Client: How does an antibody grip a surface where acidic and basic side chains crowd around a small hydrophobic patch? My target is a HicA-family addiction module toxin from Heliorestis.

Target: MKIAHRLPTLSGMDVAKVLCREGFEQRRQKGSHMRFVKVEPKAVFSVTIPGNQKDLKKGTLMGILQQAGLSKEKFLRLLSA

Starting Fv: VH: EVQLVESGGGLVQPGGSLRLSCAASGFSFGGSSMHWVRQAPGKGLEWVGWINMNLGFTDYADSVKGRFTISADTSKNTAYLQMNSLRAEDTAVYYCARTGGYLAYWGQGTLVTVSS VL: DIQMTQSPSSLSASVGDRVTITCRASQDISSYLAWYQQKPGKAPKLLIYSADSLQSGVPSRFSGSGSGTDFTLTISSLQPEDFATYYCQQYYDYPLTFGQGTKVEIK

Here is the predicted structure of the unmutated complex.
Amino acid sequence: MKIAHRLPTLSGMDVAKVLCREGFEQRRQKGSHMRFVKVEPKAVFSVTIPGNQKDLKKGTLMGILQQAGLSKEKFLRLLSA
Amino acid sequence: EVQLVESGGGLVQPGGSLRLSCAASGFSFGGSSMHWVRQAPGKGLEWVGWINMNLGFTDYADSVKGRFTISADTSKNTAYLQMNSLRAEDTAVYYCARTGGYLAYWGQGTLVTVSS
Amino acid sequence: DIQMTQSPSSLSASVGDRVTITCRASQDISSYLAWYQQKPGKAPKLLIYSADSLQSGVPSRFSGSGSGTDFTLTISSLQPEDFATYYCQQYYDYPLTFGQGTKVEIK
Repeated sequence: MKIAHRLPTLSGMDVAKVLCREGFEQRRQKGSHMRFVKVEPKAVFSVTIPGNQKDLKKGTLMGILQQAGLSKEKFLRLLSA
Repeated sequence: EVQLVESGGGLVQPGGSLRLSCAASGFSFGGSSMHWVRQAPGKGLEWVGWINMNLGFTDYADSVKGRFTISADTSKNTAYLQMNSLRAEDTAVYYCARTGGYLAYWGQGTLVTVSS
Repeated sequence: DIQMTQSPSSLSASVGDRVTITCRASQDISSYLAWYQQKPGKAPKLLIYSADSLQSGVPSRFSGSGSGTDFTLTISSLQPEDFATYYCQQYYDYPLTFGQGTKVEIK
């Protein structure tokens, strides 16, 4: 999808900030991987982010968005907030 | 049970500074985010800013950006609001609140009065 | 910034009345909408989140509806303890913003 190629280059910390803006809370870290959880009435979202990577691969980023239940549009909006 | 207690409010002159504290206890799932919300006397609610206490991320309302700084001491489960260059329009009850984007837990508030 | 506009700014009602308060967002906020009740001298209390999800401990006479830009808080049968000011709040984007409030008074 051409829209998927328009995501900027992002670090794990850039994505972590977006998840915090979306209401995720950090859980126990496993090594360099940060774990985030958001609990909603009918769903629990759990996301793991490689915290020490400065340049996340696009596939990794799209997988994170899927685990987070975030559309690309919502993600980009929170990124620029 | 989650408890939030604000402290540090008082009377201060315009241009002055004040630091508020928000001590939190009874944390469980979702305990890393802390918001500051203020309410001028007889007025509505205004979001001031927030911190992720573990990672240190912050955002601020434009009305306070550059003058207010939110910080945290995770060892004390406490967030701080450092208010500089205070103005009369900053007079308000300041609440700390959590969690996420909607605010399920609120402190009792602390009053800041900015007056000559 | 996303502006939230409540209607009405105030209303008078009697115990037992059905009360409806509306909130309009200046842009689509999906269901990222919360409602709060505040009594004089007290902190706000969360009633509804995600537009229609009732917070634990909140009486079932409170309900929320809507999505996108138009949202409603309904009190099905007003009780004496419900006379208060009500605020909506969006959490779709930063800065988080509140409506101006709706004061519900005794008729």

Consultant: In principle, by pairing the charges while covering the nonpolar surface. Every structure and binding effect here is a computational prediction, not a measurement. Numbering is sequential along each chain; antibody residues are marked heavy or light, and the rest are the target's.

Client: The first mutant combines heavy F29Y and light Y92R. The phenylalanine rests on R27; the tyrosine lies against K74 and R77, its backbone hydrogen-bonding to K74. Enhancing, neutral or detrimental?

Consultant: Detrimental, by prediction. The pose changes, heavy Y29 has no lasting contact, and light R92 makes a backbone hydrogen bond to R21. Those neighboring arginines may repel, though neither replacement is isolated.

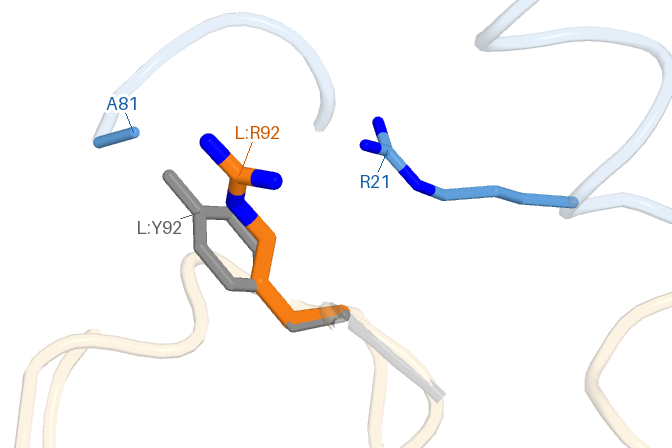
Light Y92R near R21 and A81, with the old binder overlaid on the new pose: old side chain gray, new orange, target residues blue. In every panel, a dashed line is a polar contact in that particular model; some don't hold up in repeat predictions, and the text doesn't count them.

Client: Heavy G31 grazes E25. Any binding penalty from heavy G31A?

Consultant: None predicted, and no bonus either. Alanine also just grazes E25, so the starting design remains the current lead.

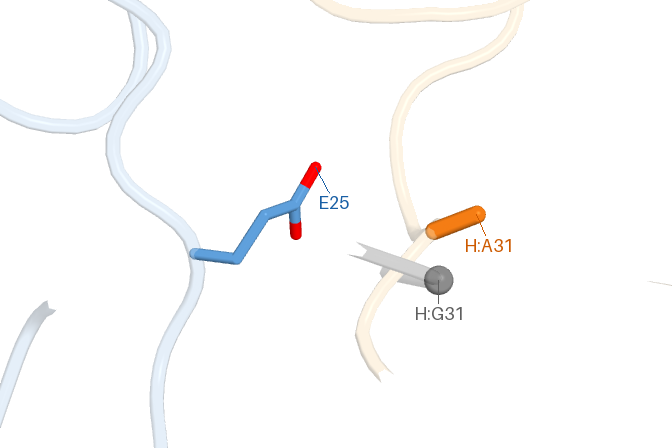
Heavy G31A beside E25.

Client: Take heavy G31Y with heavy G101R, where the latter glycine has no stable contact. Does that improve, impair or maintain binding?

Consultant: Likely improves, and this becomes the current lead. Heavy R101 lies against E22 and G23, forming a salt bridge with E22 and a hydrogen bond to its backbone, despite nearby K38. Heavy Y31 hardly reaches E25, so arginine is the plausible, unproven contributor.

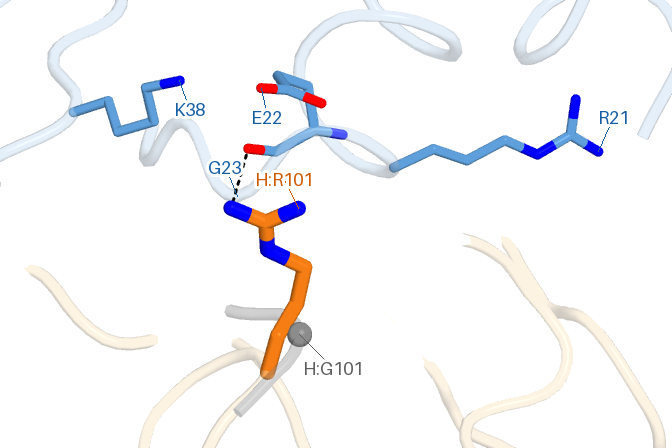
Heavy G101R among R21, E22, G23 and K38.

Client: Heavy S33 now skims E25, and heavy D59 pairs with R21. True or false: heavy S33R plus heavy D59W binds about as well as the current lead?

Consultant: False; predicted binding is far worse. Heavy R33 gains a salt bridge to E25, but heavy W59 only rests against R21. The pose shifts and heavy S32 loses its hydrogen bonds to E25. Added bulk and the lost charge pair may outweigh the gains.

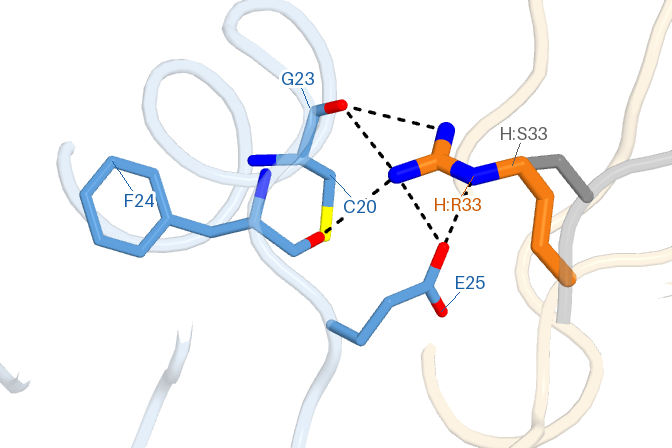
Heavy S33R with C20, G23, F24 and E25.

Client: Heavy G30 brushes E25 and R27, heavy W50 covers C20 and R21, and heavy F57 covers A16, K17 and C20. How would you classify heavy G30W, W50Y and F57D together?

Consultant: Strongly detrimental in the prediction. No reliable pose emerges, so the new contacts are unknown. A carboxylate on that largely nonpolar patch is one suspect.

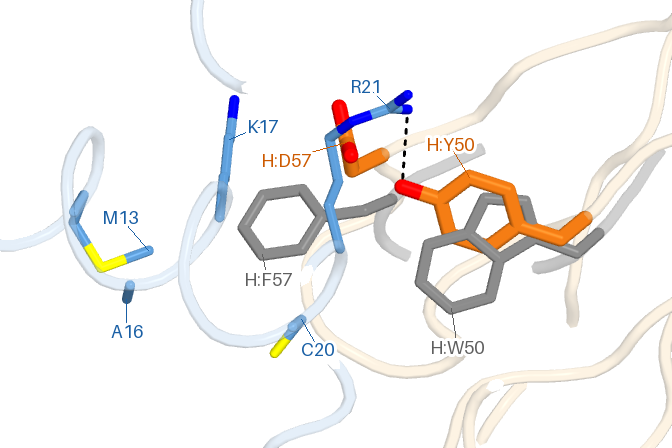
Heavy F57D and W50Y with M13, A16, K17, C20 and R21.

Client: Heavy L55 sits against F36. Any penalty from heavy L55P?

Consultant: Yes, a large predicted one. Proline still meets F36 and adds M13, but hydrogen bonds to E25 and E40 disappear elsewhere. Its constrained backbone may distort the loop.

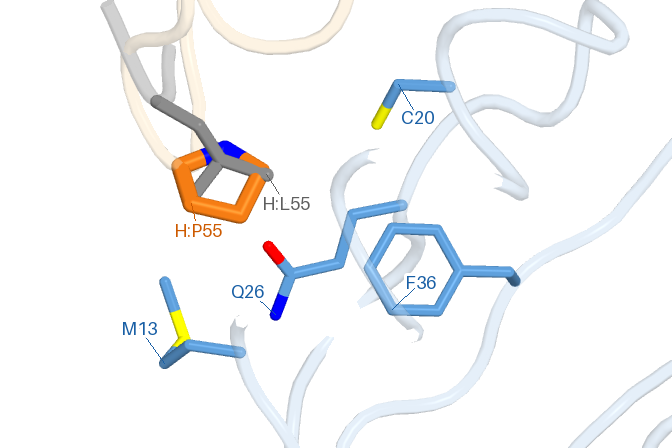
Heavy L55P near M13, C20, Q26 and F36.

Client: Heavy F57 covers A16, K17 and C20, while light Y32 hydrogen-bonds to K38 and E40. What is your estimate for heavy F57L with light Y32G?

Consultant: It likely impairs binding severely. The pose is too uncertain to read, but removing both rings plausibly strips support from two parts of the site.

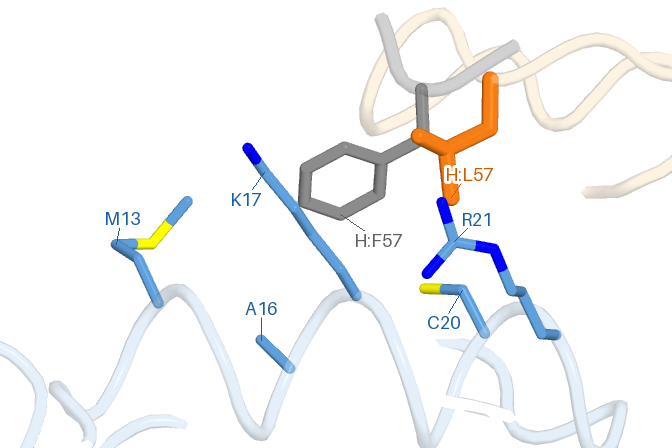
Heavy F57L with M13, A16, K17, C20 and R21.

Client: Heavy N52 scarcely reaches C20. Suppose I claim heavy N52Q binds about like the current lead.

Consultant: False; it is predicted to bind better and is carried forward. The extra methylene apparently lets glutamine settle onto C20. Heavy Y31 also engages Q26 and R27, although some hydrogen bonds to E25 and E40 go.

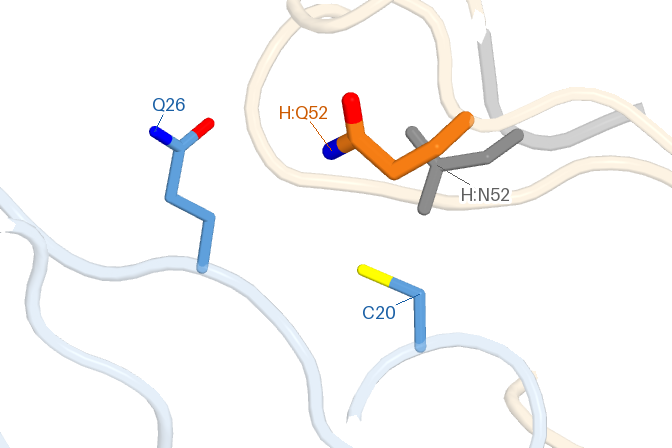
Heavy N52Q beside C20 and Q26.

Client: Heavy L103 has no persistent target contact. Is heavy L103F enhancing, neutral or detrimental?

Consultant: Computed as neutral, so it is set aside. Phenylalanine also stays off the target, and heavy R98 loses its salt bridge to E25 without evident cost.

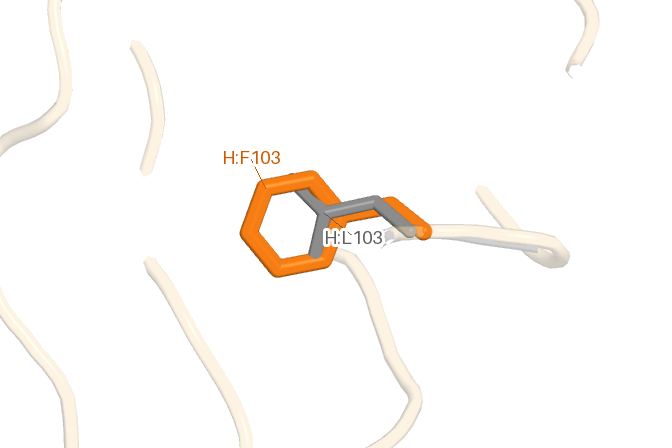
Heavy L103F, with no target residue close enough to draw.

Client: Heavy G100 skims G23 and E25, and heavy R101 pairs with E22. Is there a cost to heavy G100E plus R101H?

Consultant: None expected, but no gain, so the current lead stays. Heavy E100 rests on G23, and heavy H101 hydrogen-bonds to the backbones of C20 and R21. These contacts, and less positive charge near K38 and K74, may offset the lost salt bridge.

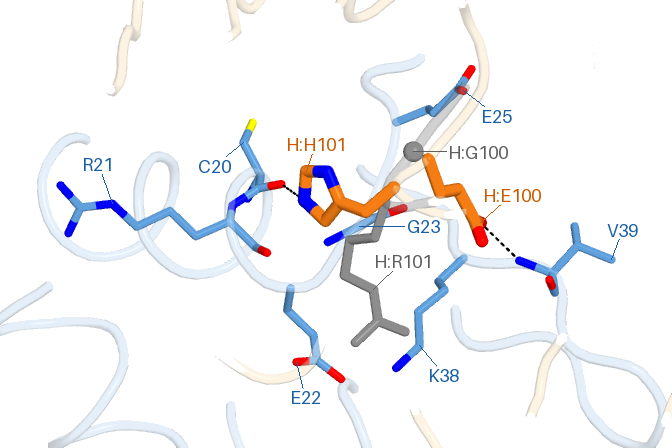
Heavy R101H and G100E near C20, R21, E22, G23 and E25.

Client: Heavy F57 spans M13, A16, K17 and C20; light S53 brushes P41; light Y94 touches R21 and L78 and hydrogen-bonds to R21's backbone. Would heavy F57H, light S53P and light Y94F improve, impair or maintain binding?

Consultant: Likely impair it greatly. Light P53 meets P41, but heavy H57 keeps only K17, and light F94 only its packing against R21. Heavy T58 and D59 lose their bonds to K17. Reduced hydrophobic cover and the missing hydroxyl could both matter.

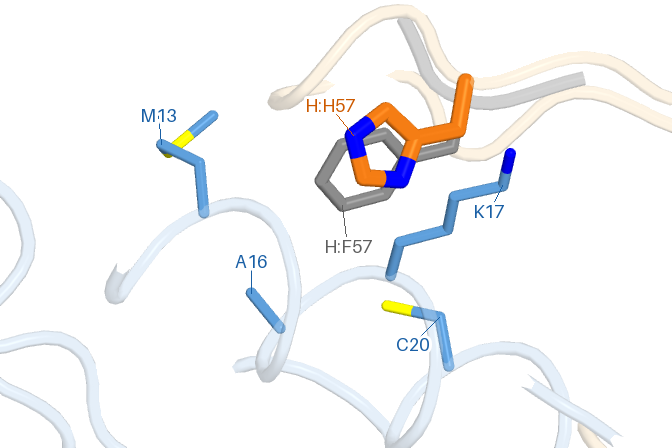
Heavy F57H with M13, A16, K17 and C20.

Client: Heavy T99 grazes E25, heavy L103 lacks stable contact, and framework residue light Y49 lies on P41. Claim: heavy T99G, heavy L103F and light Y49V together leave binding about equal.

Consultant: False; modelled binding improves, giving a new current lead. Light V49 keeps P41 and light S53 joins it, while neither heavy replacement holds the target. Valine may allow a closer approach, but the contacts don't settle which change helps.

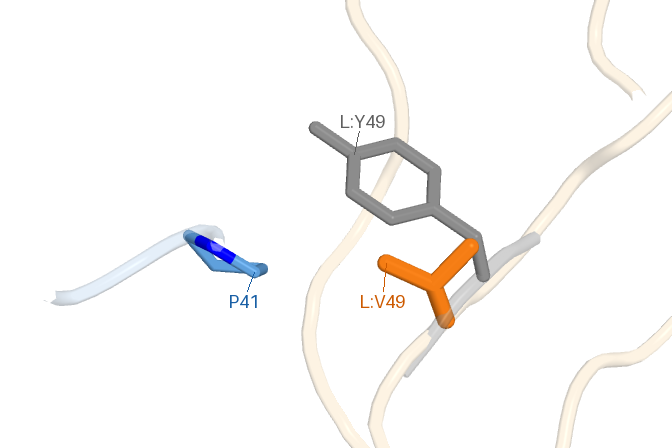
Light Y49V beside P41.

Client: Heavy Y31 lies along Q26, R27 and R28, hydrogen-bonding to the backbones of Q26 and R28. How do you classify heavy Y31M?

Consultant: Predicted neutral, so tyrosine stays. Methionine preserves the packing and the backbone-to-backbone bond with Q26, suggesting that the ring and the bond to R28 are dispensable.

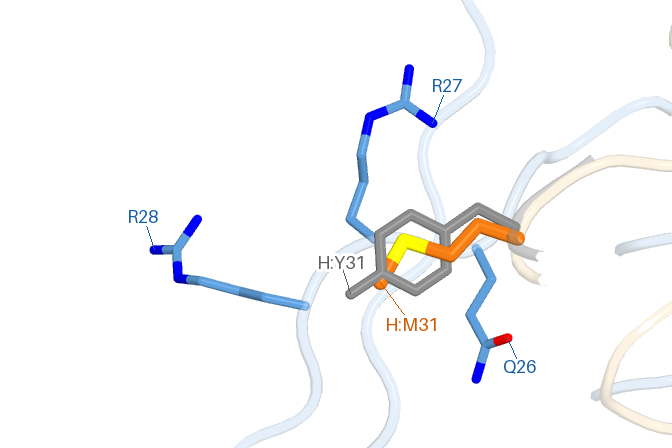
Heavy Y31M along Q26, R27 and R28.

Client: Light S50 only just reaches P41. Any penalty from light S50Q?

Consultant: Neither penalty nor bonus is predicted, and serine stays. Glutamine rests on P41 while heavy Y31 loses its bond to R28, perhaps an even trade.

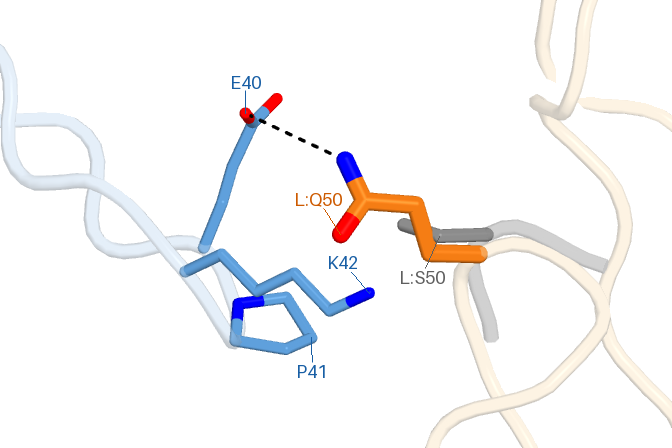
Light S50Q near E40, P41 and K42.

Client: Heavy T58's backbone hydrogen-bonds to K17, and light D93 nestles against R77 in a salt bridge. Your estimate for heavy T58E with light D93E?

Consultant: It likely impairs binding. Both polar links survive, but light E93 no longer packs against R77, and light Y94 loses L78. The longer acid may fit less snugly, though either replacement could be responsible.

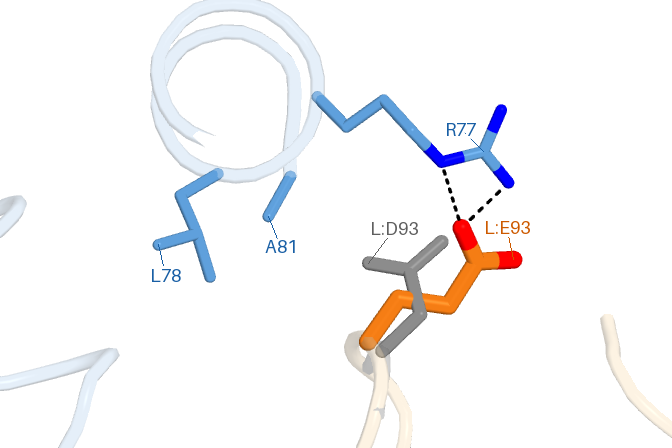
Light D93E with R77, L78 and A81.

Client: Which design comes out best overall?

Consultant: The one carrying heavy G31Y, N52Q, T99G, G101R and L103F with light Y49V. It is predicted to bind far better than the start, with a confidently modelled interface.

Final Fv: VH: EVQLVESGGGLVQPGGSLRLSCAASGFSFGYSSMHWVRQAPGKGLEWVGWIQMNLGFTDYADSVKGRFTISADTSKNTAYLQMNSLRAEDTAVYYCARGGRYFAYWGQGTLVTVSS VL: DIQMTQSPSSLSASVGDRVTITCRASQDISSYLAWYQQKPGKAPKLLIVSADSLQSGVPSRFSGSGSGTDFTLTISSLQPEDFATYYCQQYYDYPLTFGQGTKVEIK

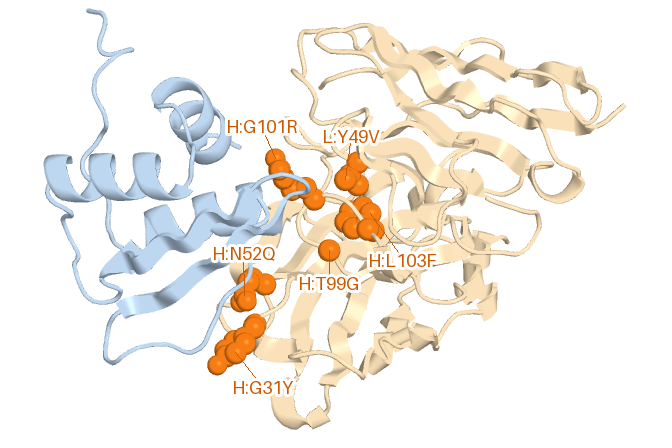
The final complex, target pale blue and binder pale orange, with side chains that differ from the start as orange spheres.

Client: So what does this target want from a binder?

Consultant: The predictions favor hydrophobic cover over M13, A16, C20 and F36 from heavy W50, L55 and F57, with glutamine at heavy 52 reaching C20. Around that go matched charges: heavy D59 with K17 and R21, heavy R98 with E25, and light D93 with R77. Heavy R101 pairs with E22 and E40, though histidine alongside heavy E100 does about as well. Tyrosine or methionine suits heavy 31, light Y92 and Y94 supply packing and hydrogen bonds, and valine suffices at light 49.

They argue against proline at heavy 55. From combined replacements only, they also discourage giving up heavy F57 or light Y32, putting bulky residues at heavy 33 and 59, and placing arginine at light 92.